The target is a DNA methylase from Thermogladius, or possibly one domain of it. Its site spans a largely hydrophobic stretch of strands and loops and a neighboring helical surface with several charged residues. The binder is a 74-residue minibinder with two helices. All structures and binding outcomes here are computed, and none is measured in an assay.

Target sequence: MRGDIEGSAVLELGCGVGRFTIGSLLLGARVGFCLDLDEEVLEYARNVHCSLSGGICRRVVYLAADALSNPITGVDTVLMNPPFGVYPENRGLDMGFLESALEVASRVYSIHKYTEEAVRLVVNRAARYGFAVVKIGFTELSIPMMFETHRKRVHRFKAFYAVLKRGLK

Starting binder: QDDDDDDDDDDEEEFFKLLRAALLMMLFHIFGFSGEVDDKEEFLKIDKKLFKEEDEFFRRRRRRRKRKKKKKDR

Predicted complex (target, then binder):
């Protein structure tokens, strides 16, 4: 797993403020691609990144593009960061992002809202693209109450992540 | 008068922000702990800043949507 980031070209699909992109560079990635459909958040991300020490933003490529029609090829590792949320239009985006990732990288790290069906879909899609499932990890998160919202104190949600590699070693 | 669905959107959006934070920490655990406490602390400090910036950006955008919806409903 350590070789998946160190010295690699990393693509974050749906990067937003680019937390995985910056995290990868701090872990030794060679270059990070921060891809998001939202030009406004990308401009914001660039400004934030360039305020960090060490010139880290010079190792980031910002791409305003649709993750479902990703123009980037030849990366080593994809980190998926699809939008979740309550809106029906976001349903299934994690699977579309997953397919885009499996087409362009040797290694894919994905996150998903947990259901048994979602796990099955990830496993089946990985197999279809010739990827081995190296690991699936499950987690439950507690969300603290935000100062501006008084209605709920803590939410508990279930999610999982998948580590996928093209061809088992 | 009721703007309404935004509170439920806020809660689920907060869940996924925290999910992403936890997964980033897990990725750090898997990929890159070098054994130096200072390296881990610097990583966490930078990510905490990014988390705060992300939260502020989307809160501001959500307020803009809420104002537009409220204006449209009138």
């Amino acid at each position: 797993m350590r070789g998946d980031i160190e010295g690699s070209a990393v693509l974050e699909l749906g990067c937003g403020v680019g937390r995985f992109t910056i995290g990868s560079l701090l872990l030794g990635a060679r270059v990070g691609f921060c891809l998001d459909l939202d030009e406004e958040v990308l401009e914001y991300a660039r400004n934030v990144h360039c305020s960090l020490s060490g010139g880290i933003c010079r190792r980031v490529v910002y791409l305003a593009a649709d993750a479902l029609s990703n123009p980037i090829t030849g990366v080593d590792t994809v980190l998926m960061n699809p939008p979740f949320g309550v809106y029906p239009e976001n349903r299934g985006l994690d699977m579309g992002f997953l397919e885009s990732a499996l087409e362009v990288a040797s290694r894919v790290y994905s996150i998903h809202k947990y259901t048994e069906e979602a796990v099955r879909l990830v496993v089946n899609r990985a197999a279809r693209y010739g990827f081995a499932v190296v690991k699936i990890g499950f987690t439950e998160l507690s969300i603290p109450m935000m100062f501006e919202t008084h209605r709920k104190r803590v939410h508990r949600f279930k999610a999982f992540y998948a580590v996928l590699k093209r061809g088992l070693k | 008068q009721d703007d309404d669905d935004d509170d439920d959107d806020d809660d689920e959006e907060e869940f996924f922000k925290l999910l992403r934070a936890a997964l980033l920490m897990m990725l750090f655990h898997i990929f890159g702990f070098s054994g130096e406490v200072d390296d881990k602390e610097e990583f966490l400090k930078i990510d905490k800043k990014l988390f705060k910036e992300e939260d502020e950006f989307f809160r501001r955008r959500r307020r803009r949507r809420k104002r537009k919806k409220k204006k449209k409903d009138r």

## Round 1

Asp10Lys + Phe16Ile + Glu54Ala lowers predicted affinity sharply relative to the starting design. In that design, Phe16 lies against target Phe84 and Lys113, Glu54 touches target Val17, and Asp10 has no steady partner. The variant cannot be placed reliably, so the cause is unclear.

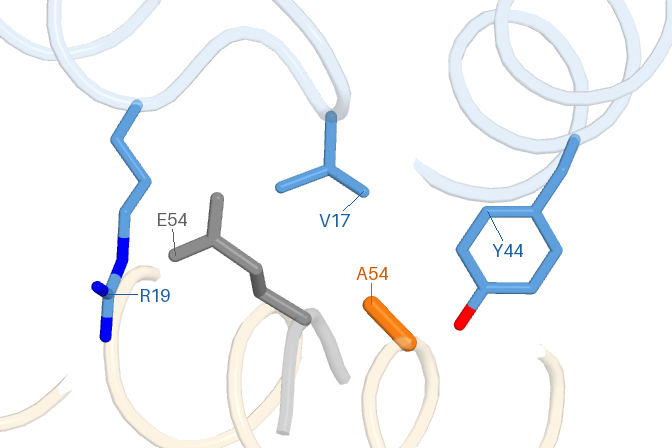
Glu54Ala near target Val17, Arg19 and Tyr44, with the old side chain gray, the new one orange and the target blue. Only one of the repeated predictions is pictured each time, with dashes for its possible hydrogen bonds; the text counts only contacts that most of the models share.

## Round 2

Ala21Met + Phe31Tyr + Arg61Pro leaves the modelled hold much looser, again without a trustworthy pose. Ala21 only grazes the target, but Phe31 sits among target Met1, Ile5, Leu27 and Tyr109, and Arg61 pairs with target Asp38 and Glu40. Proline removes that charge and may distort the second helix.

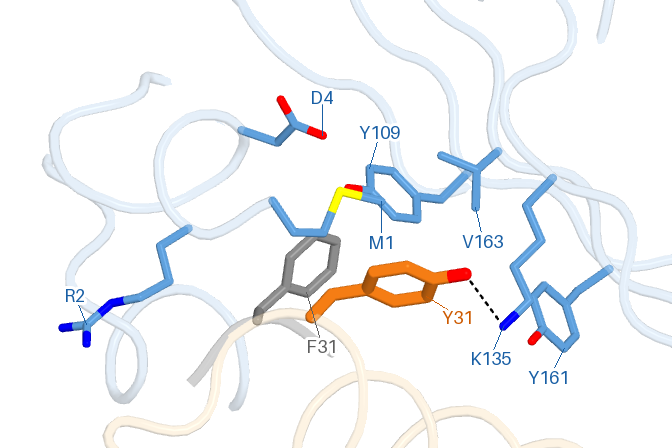
Phe31Tyr near target Met1, Tyr109 and Val163.

## Round 3

Leu18Met + Phe43Leu + Glu53Thr seems to hurt predicted binding badly, and placement is uncertain. Leu18 starts with little contact, while Phe43 covers target Gly23 and Leu26 and Glu53 hydrogen-bonds to target Tyr44. Shorter side chains at those two positions may fall short of their partners.

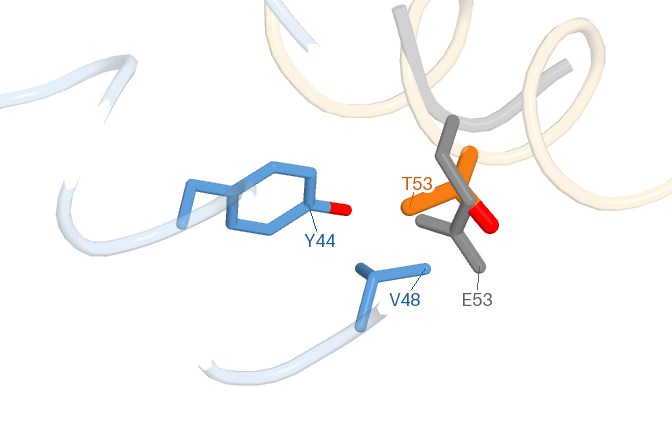
Glu53Thr beside target Tyr44 and Val48.

## Round 4

The Asp8Arg + Leu23Ala + Asp39Lys variant is predicted to bind far more tightly and becomes the working design.

Both aspartates lacked steady partners. Arg8 now rests on target Tyr87 and forms a salt bridge with target Glu89. Lys39 hydrogen-bonds to the backbone of target Leu26, despite lying near the like-charged target Arg2. Position 23 trades target Ile111 and Tyr161 for Arg19 and Phe20 as the binder shifts, and binder Leu19 gains a backbone hydrogen bond to target Asn81. The small alanine may permit this seating, but no change is tested alone.

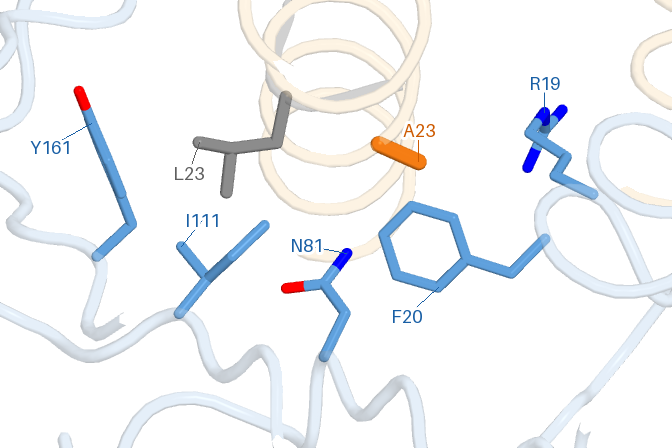
Leu23Ala among target Arg19, Phe20, Ile111 and Tyr161.

## Round 5

In brief, Leu18Arg + Ala22Leu + Glu53Met is predicted to be much worse than the working design. Position 18 loses target Leu141, Ile143 and Phe157, and position 22 loses target Ile111 and Leu141. A charge on this greasy surface, or extra bulk, could explain the shifted pose. Met53 keeps glutamate's partners, target Tyr44 and Val48.

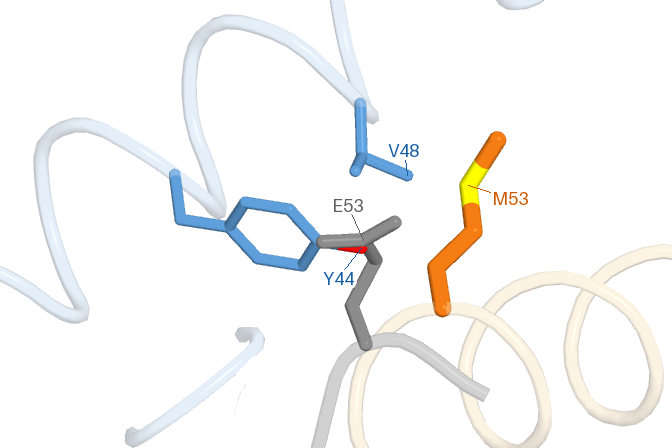
Glu53Met beside target Tyr44 and Val48.

## Round 6

With Glu42Phe + Lys49Tyr + Arg59His, the binder is expected to bind far more weakly. The old residues touch the target lightly at most, and the new rings find no steady partner. The pose moves and binder Ala22 leaves target Ile111, but the local contacts do not explain why.

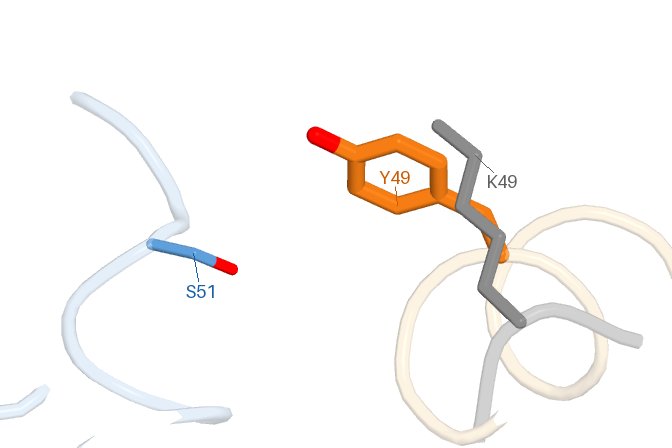
Lys49Tyr near target Ser51, with the old binder overlaid on the new pose.

## Round 7

For Asp11Asn + Glu54Tyr + Glu56Phe, computed affinity falls steeply. Asn11 settles against target Tyr87, but Phe56 loses target Tyr44. Tyr54 contacts that tyrosine instead of target Val17 and Arg19, giving up a salt bridge. Binder Asp47 also loses its packing on Arg19, so poorer pairing with this arginine may contribute.

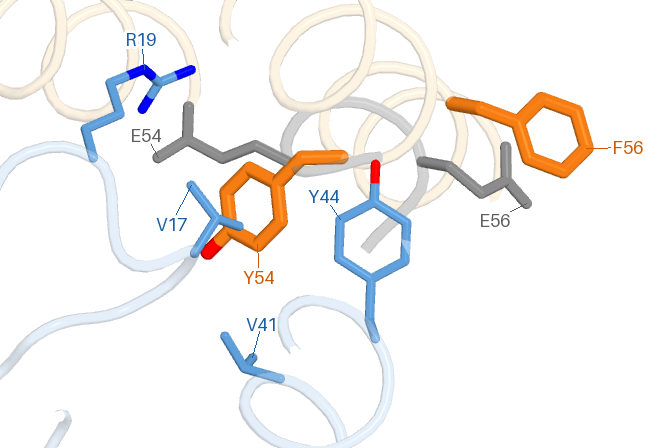
Glu54Tyr and Glu56Phe near target Val17, Arg19 and Tyr44.

## Round 8

Lys17Arg + Phe31Tyr + Arg59Tyr greatly loosens the predicted hold, and the pose shifts. Arg17 loses target Ile143, and position 59 remains unengaged. Tyr31 abandons the pocket of target Met1, Ile5, Leu27, Leu79 and Tyr109 for Val163. Round 2 shares this change, suggesting that a hydroxyl suits the mostly nonpolar pocket poorly.

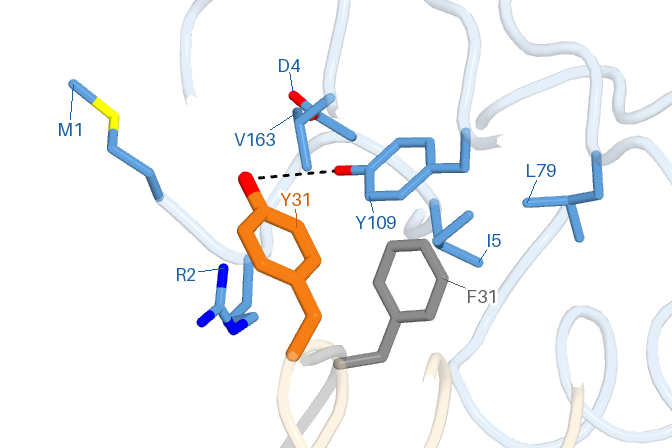
Phe31Tyr with target Ile5, Leu79, Tyr109 and Val163.

## Round 9

Glu14Ser + Leu18Ile + Glu56Ile seems to do little to predicted binding, so the working design stays. Ser14 gives up contacts including a hydrogen bond to target His155 and touches target Phe147 instead. Ile18 retains target Ile143 and Phe157, and Ile56 retains target Tyr44. The hydrogen bond appears dispensable, and position 18 accepts another aliphatic residue.

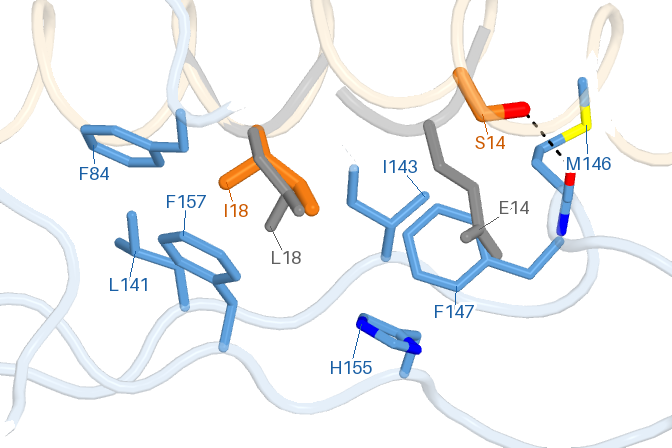
Leu18Ile and Glu14Ser near target Ile143, Phe147, His155 and Phe157.

## Round 10

The modelled complex with Glu36Pro + Lys39Ile + Phe43Gly is far less tight, and the binder moves. Pro36 drops a salt bridge to target Arg2, and Ile39 cannot donate lysine's side-chain hydrogen bond. Phe43 covered target Arg19, Ile22, Gly23 and Leu26, whereas glycine only brushes Leu26. As in round 3, this position may need its bulk.

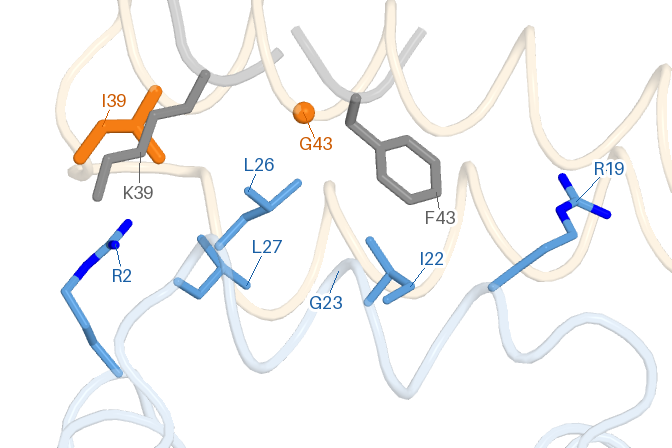
Phe43Gly and Lys39Ile near target Arg19, Ile22, Gly23 and Leu26.

## Round 11

In a word, the prediction for Asp10Lys + Phe31Leu + Phe33Leu is better, and all three changes join the working design.

Position 10 has no steady contact before or after. Leu31 keeps target Ile5, Leu79 and Tyr109 while releasing Met1 and Leu27. In the binder's loop, Leu33 keeps target Leu27 but releases Gly23 and Leu26. These thinner contacts do not explain the gain, though leucine may fit more comfortably and, unlike tyrosine, keeps position 31 nonpolar.

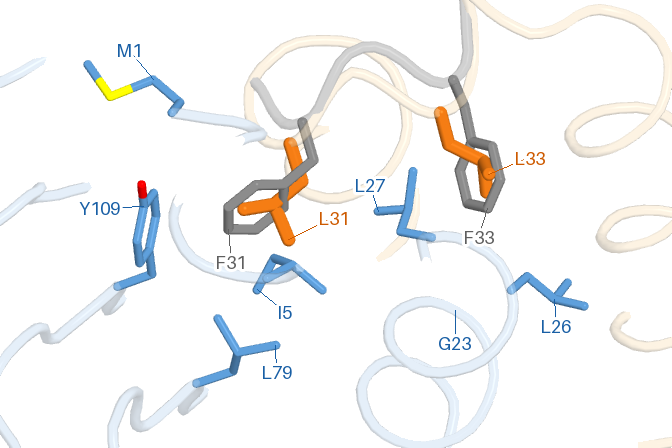
Phe31Leu and Phe33Leu near target Ile5, Leu27, Leu79 and Tyr109.

## Round 12

With Ala22Pro + Glu56Ala + Phe57Ser, predicted binding is weaker than the new working design's. Pro22 keeps target Ile111 and adds Leu141, but may strain the helix. Ala56 loses target Tyr44. Ser57 scarcely reaches target Val41, where phenylalanine also covered Asp38, Glu40 and Tyr44.

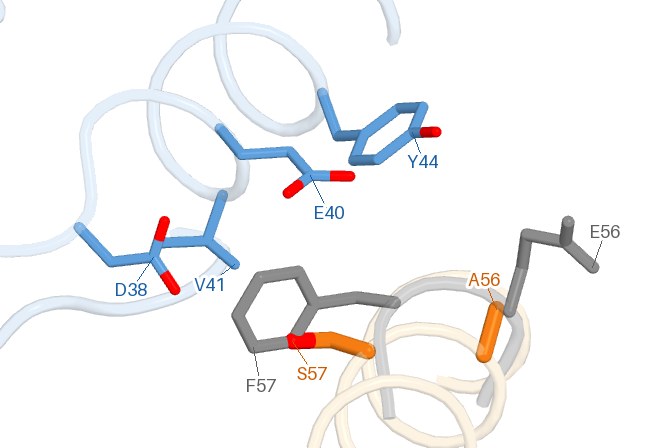
Phe57Ser and Glu56Ala near target Asp38, Glu40, Val41 and Tyr44.

## Round 13

For Arg8Glu + Phe15Glu + Phe57Leu, computed affinity roughly matches the working design, which stays. Glu8 loses the salt bridge to target Glu89. Glu15 trades packing on target Phe84 and Phe157 for hydrogen bonds to the backbone of target Phe84 and Val86, which may compensate. Leu57 preserves most of phenylalanine's contacts.

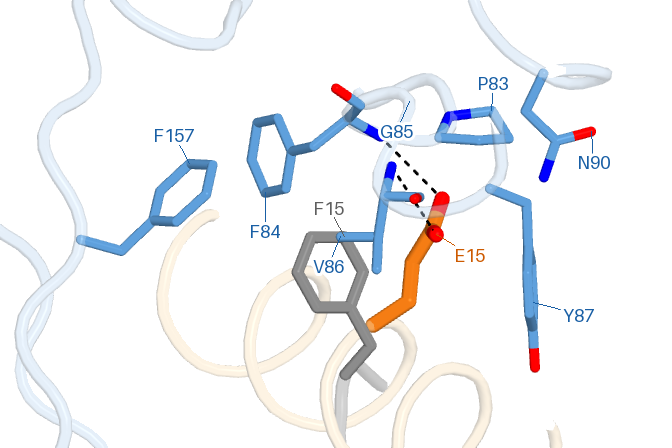
Phe15Glu beside target Pro83, Phe84, Val86 and Phe157.

## Round 14

Leu50Val + Phe51Glu + Glu56Asp leaves the predicted hold looser. Leu50 spans target Val17, Arg19 and Val48, but the shorter valine reaches only Val17. Asp56 loses target Tyr44, and position 51 just skims target Arg19 either way. Lost reach is a plausible cause.

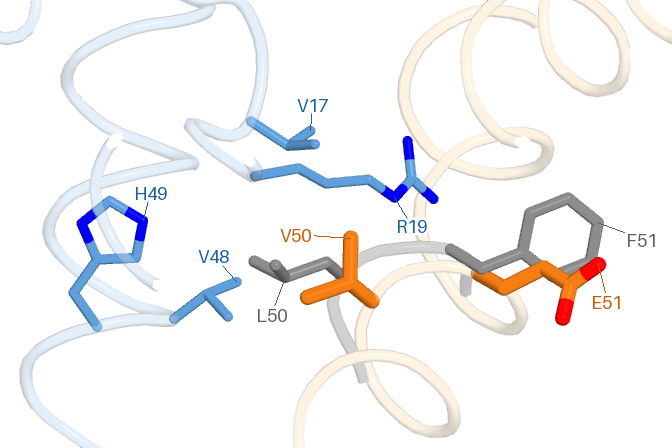
Leu50Val and Phe51Glu near target Val17, Arg19 and Val48.

## Round 15

Leu27Met + Glu36Asp + Lys49Tyr seems to hurt modelled binding greatly. Met27 keeps target Phe20 and Gly23, and Tyr49 adds target Leu52 to Val48. However, the shorter Asp36 loses the salt bridge to target Arg2, and in the shifted pose binder Leu19 loses its hydrogen bond to target Asn81. Either loss could matter.

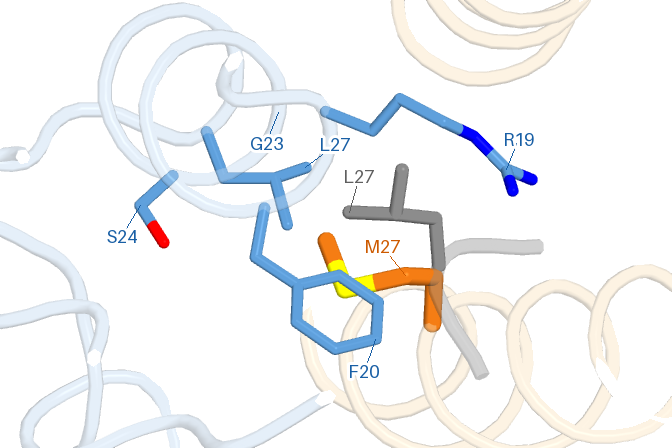
Leu27Met near target Phe20 and Gly23.

## Round 16

The Leu19Val + Arg20Met + Glu56Asp variant is predicted to bind far less tightly. Val19 keeps target Phe84 and gains Phe157, but loses Pro83 and the backbone bond to Asn81. Met20 moves from target Arg19 to Asn81, removing a like-charge pairing, and Asp56 hydrogen-bonds to target Tyr44. These apparent gains may not offset poorer seating at position 19.

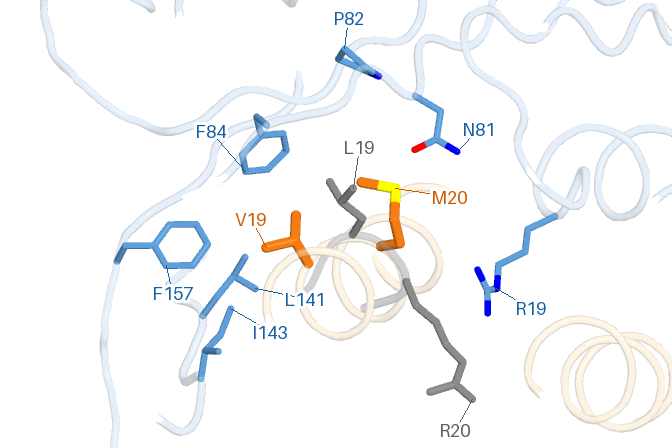
Leu19Val and Arg20Met near target Arg19, Asn81, Phe84 and Phe157.

## What the target wants

The best design comes from round 11 and carries Asp8Arg + Asp10Lys + Leu23Ala + Phe31Leu + Phe33Leu + Asp39Lys. It is predicted to bind far better than the start, with a confidently modelled interface.

Final binder: QDDDDDDRDKDEEEFFKLLRAAALMMLFHILGLSGEVDKKEEFLKIDKKLFKEEDEFFRRRRRRRKRKKKKKDR

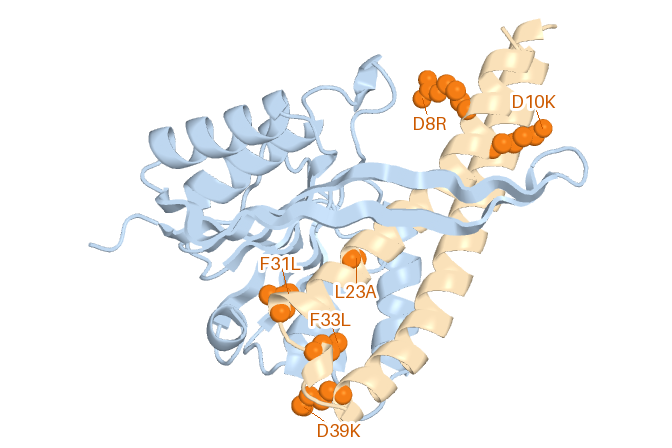
The final complex, with the target pale blue, the binder pale orange and side chains that differ from the start as orange spheres.

Every round combines changes, so individual preferences are inferences. On the binder's first helix, the predictions favor leucine or isoleucine at 18 against target Ile143 and Phe157, Leu19 beside target Asn81 and Phe84, alanines at 22 and 23, and leucine at 31 in the target's Ile5, Leu79 and Tyr109 pocket. Position 15 can use either ring packing or hydrogen bonds to the target's backbone.

On the second helix, they favor substantial hydrophobic side chains: Phe43 over target Gly23 and Leu26, Leu50 across target Val17 and Val48, and phenylalanine or leucine at 57 against target Val41 and Tyr44. Favorable polar partners include binder Glu36 for target Arg2, binder Asp47 and Glu54 for target Arg19, and binder Lys39 for the backbone of target Leu26.

The predictions disfavor arginine at binder position 18, tyrosine at 31 or 49, proline within the helices, and much smaller side chains at 43 or 57.